# Mutating a nanobody against a DUF302 protein

The target was a DUF302 domain-containing protein from Alphaproteobacteria.

Target sequence: MTKAALQTVAFSESGTAATSFQRALSSTLPVEEIVTRLKDRILAADLWVLHEINPQMLLHRGGYDIGPARQILFFHPRLMSRLLAADSAALLEVPLKFAVIGFREGRTELRWLDPGKAFARYRSPALAALGDELADVCESIVAGLDP

Starting nanobody, numbered sequentially along the chain: QVQLVESGGGPVEAGGSLRLSCAASGRKKFIFYWAWFRQAPGKEREFLSVLRTLIGKTSIADSVKGRFTMSRDPAKITVYLQMNGLKPEDTAVYYCAAVRRPGPGAARKESVYDDWGQGTQVTVSS

All structures and binding effects here, however plausible, are predictions rather than measurements.

## The CDR3 tip

The first step, P102V+G103D, was predicted to be neutral. Like the proline, binder Val102 packed against target Ala44, Ala45, Ser140 and Ile141, and it also reached Arg41. Binder Asp103 lost the glycine's backbone hydrogen bond to target Ala44. A gain may have offset a loss, and the parent sequence stayed unchanged.

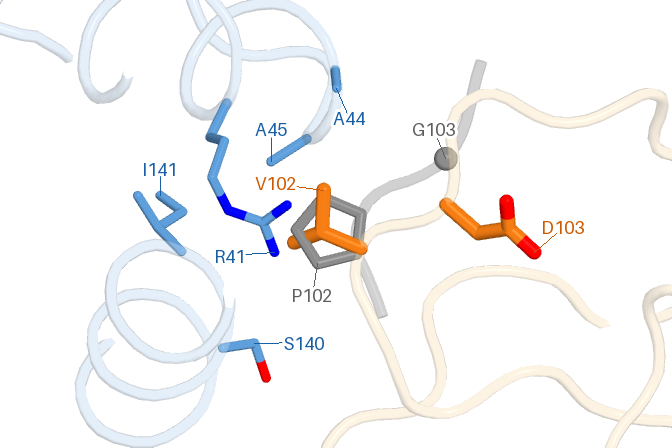
P102V+G103D near target Arg41, Ala44 and Ile141, with old side chains gray, new ones orange and target residues blue. Only one of the repeated predictions is pictured each time, with dashes for its possible hydrogen bonds; a bond that most other predictions lack is treated as absent in the text.

## CDR2 and the target's Asp46 loop

With R52N+I55L, the modelled interaction got much weaker. Binder Arg52 had formed a salt bridge with target Asp46, whereas neutral Asn52 offered only a hydrogen bond. Binder Leu55 kept the isoleucine's contacts and added packing on target Arg78 and Leu79. Nearby contacts shifted too, with binder Phe32 leaving target Val137 and Ser140. The lost charge pair was a likely cause, though neither mutation was tested alone.

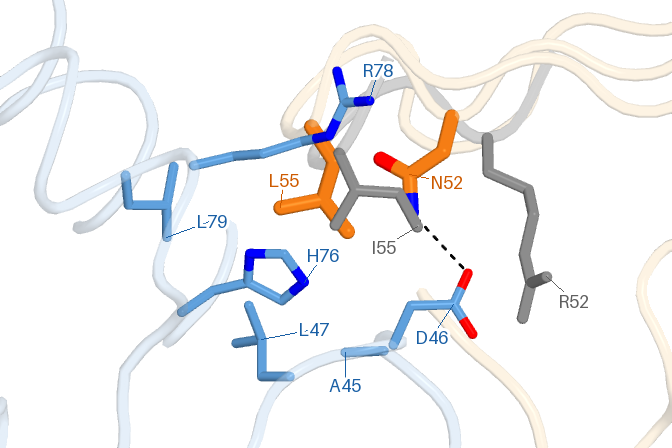
R52N+I55L beside target Asp46, His76, Arg78 and Leu79.

I55N+G103N was predicted to destabilize the complex severely. Binder Ile55 had packed on target Asp46 and His76 and made a backbone hydrogen bond to Arg78; polar Asn55 kept only the Asp46 contact. In CDR3, Asn103 touched target Ala44 without the backbone bond, and binder Pro102 lost target Ile141. Both loops apparently loosened.

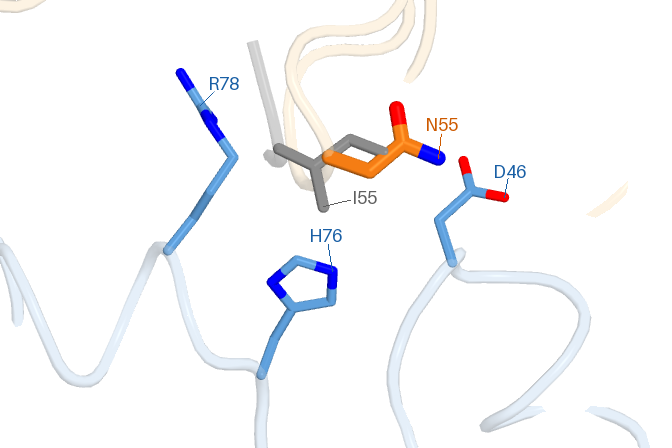
I55N with target Asp46, His76 and Arg78.

F30P+R52S+T53Y+I55V gave a far poorer predicted binder, which the model could not place reliably. The mutations removed the CDR1 ring lying on target Glu133, Asp136 and Val137, eliminated the Asp46 salt bridge and shortened binder residue 55. The replaced Thr53 had made no stable contact. Blame could not be assigned among the four.

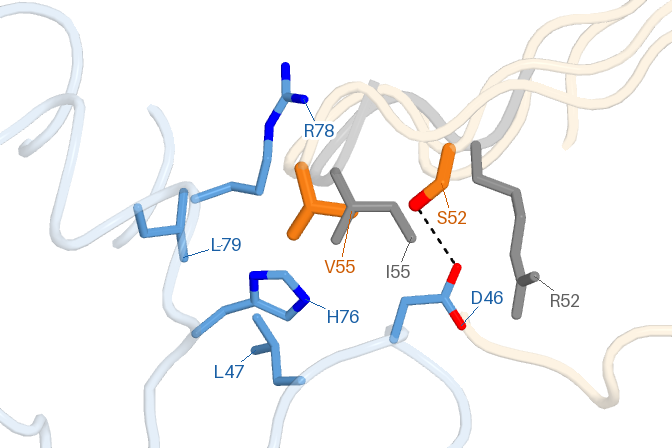
R52S and I55V near target Asp46, His76 and Arg78.

The next step, I55E+G56F, was predicted to be deleterious. Binder Glu55 kept the backbone bond to target Arg78 and traded packing on His76 for a hydrogen bond. It still lay against target Asp46, however, where a second negative charge was probably unwelcome. Binder Gly56 had only grazed target Arg78, and Phe56 found no lasting partner.

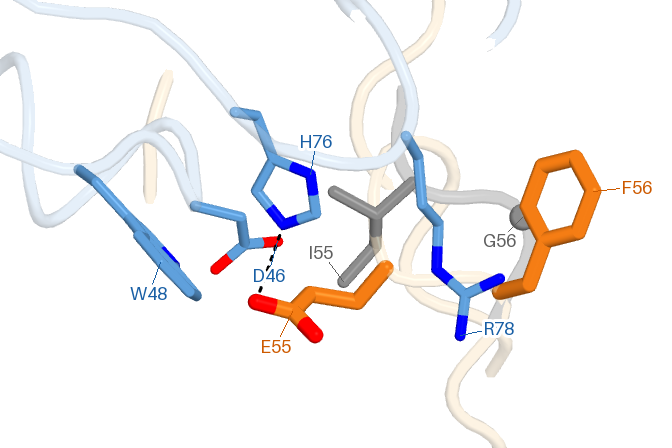
I55E+G56F near target Asp46, His76 and Arg78.

## CDR1 and the neighbouring loops

F30Y+Y33K+L54M+P104S was predicted to stabilize the complex and became the parent sequence. Binder Tyr30 preserved the ring's packing on target Glu133, Asp136 and Val137. Flexible binder Met54 kept the leucine's contacts with target Leu47, Leu79 and Val137, adding Asp46 and a backbone bond to Arg78. Binder Lys33 gave up the tyrosine's hydrogen bond to the target Ala44 backbone, which therefore seemed dispensable. Position 104 made no stable contact before or after. No single mutation could be credited.

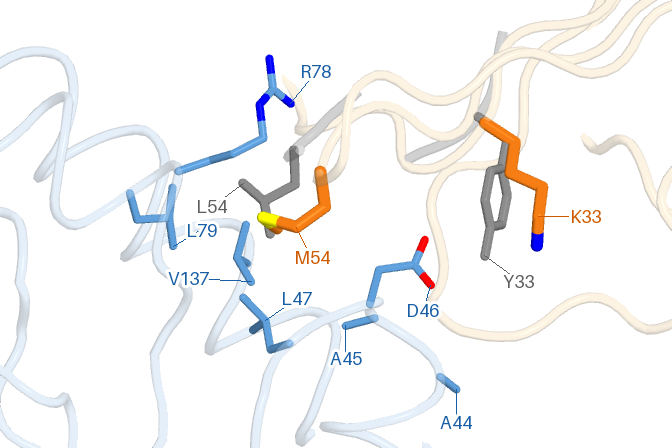
L54M and Y33K among target Ala44, Asp46, Leu47, Leu79 and Val137.

After Y30I+I55F+G56N+P102I, the nanobody was much less likely to bind, by the model, and had no dependable placement. Binder Tyr30 had lain on the target's Glu133 helix, Ile55 against Asp46 and His76, and Pro102 against Ala44, Ala45, Ser140 and Ile141. Reshaping all three while replacing the flexible Gly56 may have spoiled the fit in several places.

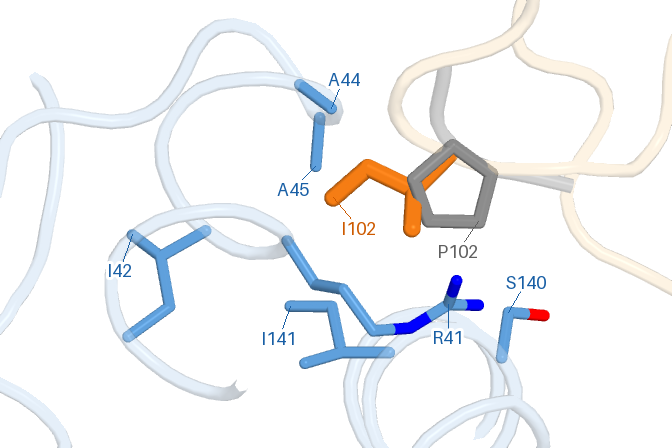
P102I overlaid on the parent pose, near target Ala44, Ala45, Ser140 and Ile141.

Y30R+F32T+M54F+G103F also made the modelled interaction far weaker, leaving the binding geometry uncertain. Both CDR1 rings were gone, including Phe32, which had covered target Ala45, Val137 and Ser140. New rings replaced binder Met54, beside target Leu47 and Leu79, and Gly103, at the edge of the interface. They evidently did not compensate.

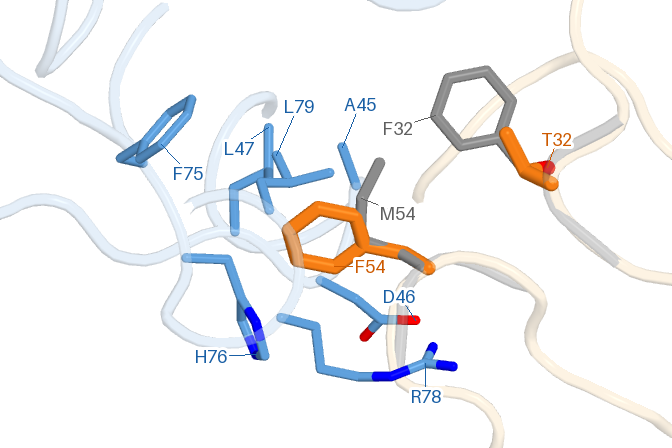
M54F and F32T overlaid on the parent pose, near target Ala45, Leu47 and Leu79.

K29G+R52D+M54L+G56D was predicted to be strongly deleterious. Binder Asp52 put a negative charge beside target Asp46, so repulsion in place of the salt bridge was the likeliest explanation. Binder Leu54 still packed on target Leu47, Leu79 and Val137 but lost the methionine's Asp46 and Arg78 contacts. Positions 29 and 56 had only marginal contacts to begin with. A new hydrogen bond from binder Tyr30 to target Glu133 was not enough to offset the changes.

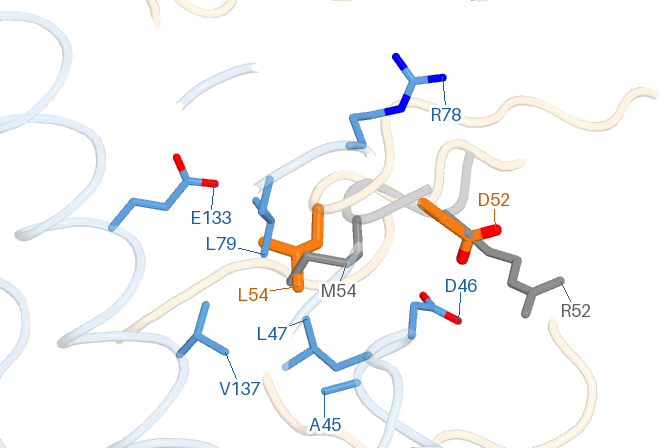
M54L and R52D near target Asp46, Leu47, Leu79 and Val137.

Y30W+T53F+P102Q+G103V yielded a much poorer predicted binder with no trustworthy complex to inspect. It enlarged the binder's ring at 30 and added one at 53, whose backbone had bonded to target Arg78 in this parent sequence. It also put polar glutamine where binder Pro102 had met a largely nonpolar patch, with branched valine next door. Crowding or mismatched polarity could have been responsible.

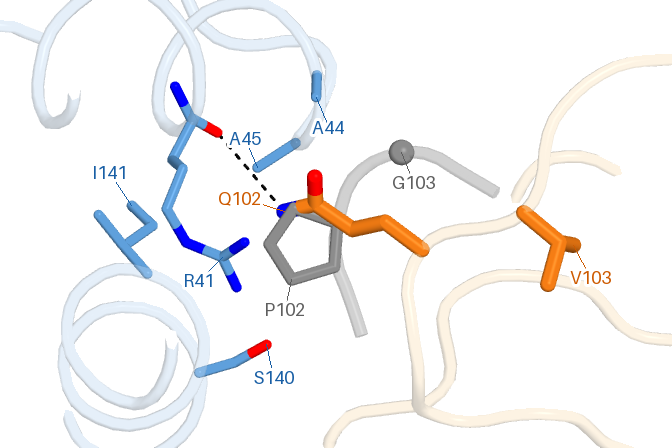
P102Q+G103V with target Ala44, Ala45, Ser140 and Ile141.

For Y30P+R52D, the prediction was a greatly destabilized complex, without a well-defined arrangement. Proline removed the binder's aromatic contact with target Glu133, Asp136 and Val137 and restricted the CDR1 backbone. Aspartate again reversed the charge that had paired with target Asp46.

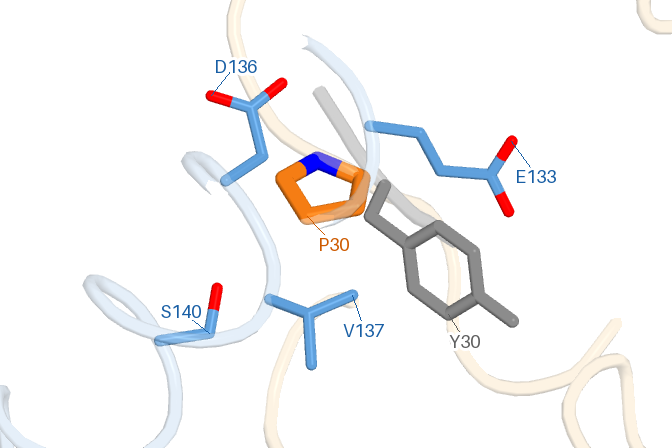
Y30P overlaid on the parent pose, beside target Glu133, Asp136 and Val137.

F32L+P102W left the nanobody far less likely to bind, by the model, and its position unresolved. Binder Phe32 and Pro102 had shared target Ala45 and Ser140. Leucine may have covered that surface less well, while tryptophan may have been too large for the proline's place.

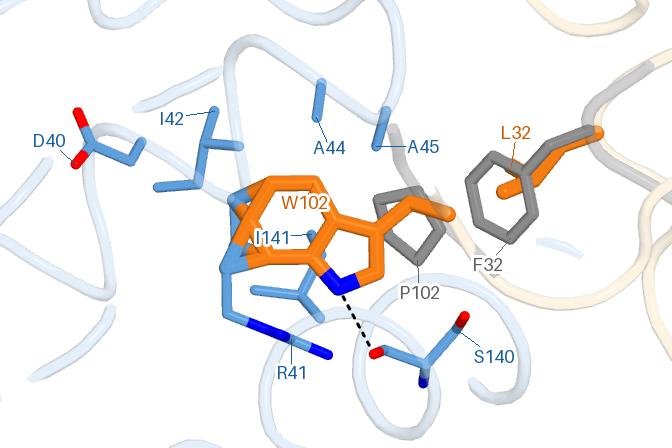
F32L+P102W near target Ala44, Ala45, Ser140 and Ile141.

The modelled interaction weakened sharply with F32H+G56T, again without a reliable structure. Histidine kept a ring at binder position 32, but a smaller, more polar one, probably ill suited to target Ala45 and Val137. Threonine may also have constrained CDR2 at Gly56, so the histidine's share remained uncertain.

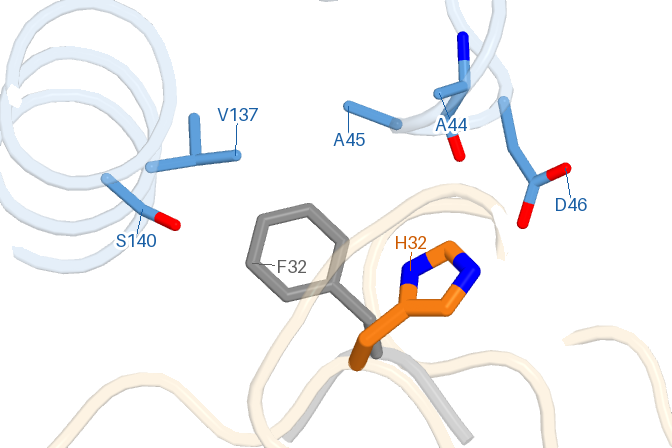
F32H beside target Ala45, Val137 and Ser140.

## CDR2 between the target helices

M54L+G103Q was predicted to be beneficial and was carried forward as the parent sequence. Restored binder Leu54 packed on target Leu47, Leu79, Val137 and now Glu133, with its backbone bonding to Arg82 rather than Arg78. Binder Gln103 made a backbone hydrogen bond to target Ala44, which the glycine had only brushed in the preceding parent sequence. Binder Tyr30 also gained a hydrogen bond to target Glu133, Arg52 added packing on Asp46, and Gly56 bonded through its backbone to Arg78. The pair seemed to settle all three loops, though their separate effects were unknown.

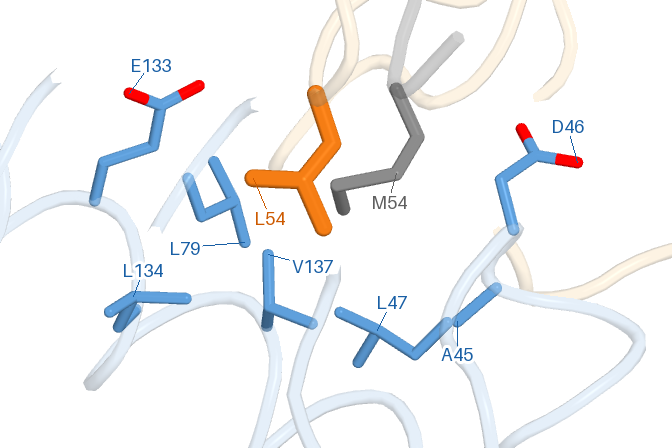
M54L among target Leu47, Leu79, Glu133 and Val137.

Y30M+T53I+L54Q+K57S was predicted to be highly deleterious, and the model found no convincing docking. Binder Met30 lacked the ring and hydroxyl that had engaged target Glu133. Gln54 brought a polar amide to the leucine's place among target Leu47, Leu79 and Val137. These were likelier causes than the mutations at binder Thr53 and Lys57, which had scarcely met the target.

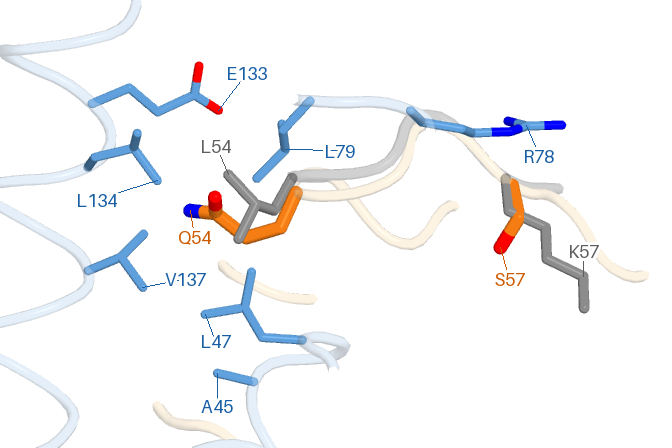
L54Q and K57S overlaid on the parent pose, near target Leu47, Arg78, Leu79 and Val137.

R52N+I55L, repeated on this parent sequence, gave a poorer predicted binder, though by less than before. Binder Asn52 again reduced the salt bridge with target Asp46 to a hydrogen bond. Binder Leu55 left Asp46 and packed on target His76, Arg78 and Leu79. Binder Gly56 lost its bond to target Arg78, and Lys57 came close to that like-charged residue. Despite a new backbone bond from binder Ser104 to target Ala44, the parent sequence was kept.

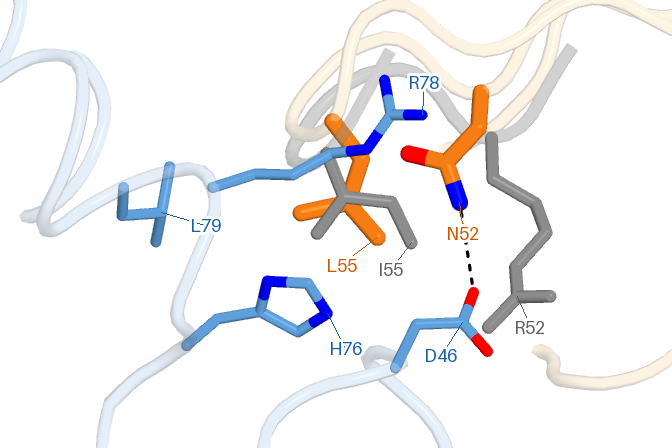
R52N+I55L with target Asp46, His76, Arg78 and Leu79.

## The whole interface

The best design carried F30Y+Y33K+G103Q+P104S relative to the start. It was a better predicted binder, with a confidently modelled interface.

Final nanobody: QVQLVESGGGPVEAGGSLRLSCAASGRKKYIFKWAWFRQAPGKEREFLSVLRTLIGKTSIADSVKGRFTMSRDPAKITVYLQMNGLKPEDTAVYYCAAVRRPQSGAARKESVYDDWGQGTQVTVSS

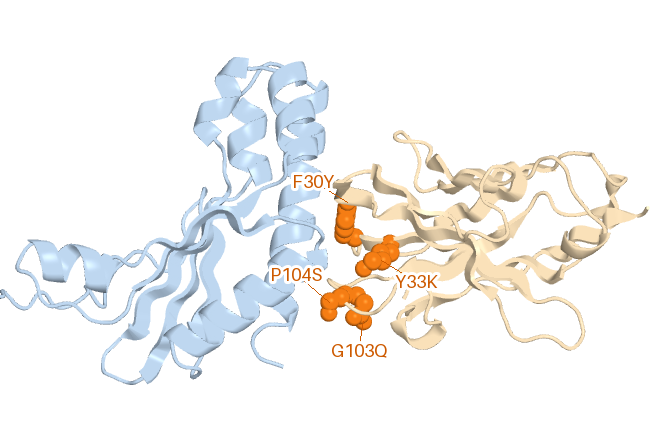
The final complex, with the target pale blue, the binder pale orange and side chains that differ from the start as orange spheres.

Because mutations always came in groups, the preferences at individual positions are inferences. In CDR1, the predictions favored tyrosine or phenylalanine at binder position 30, against target Glu133, Asp136 and Val137, and phenylalanine at 32, over Ala45, Val137 and Ser140.

In CDR2, they favored Arg52 opposite target Asp46, leucine or methionine at 54 against Leu47, Leu79 and Val137, Ile55 against Asp46 and His76, and glycine at 56. In CDR3, they favored a compact nonpolar residue at 102, proline or possibly valine, with the backbone of 103 bonded to target Ala44, as seen with glutamine or glycine.

The predictions argued against removing the charge at binder position 52, placing acids beside target Asp46, losing the CDR1 rings, putting polar side chains at 54 or 55, and adding bulky rings at 54, 55 or 102.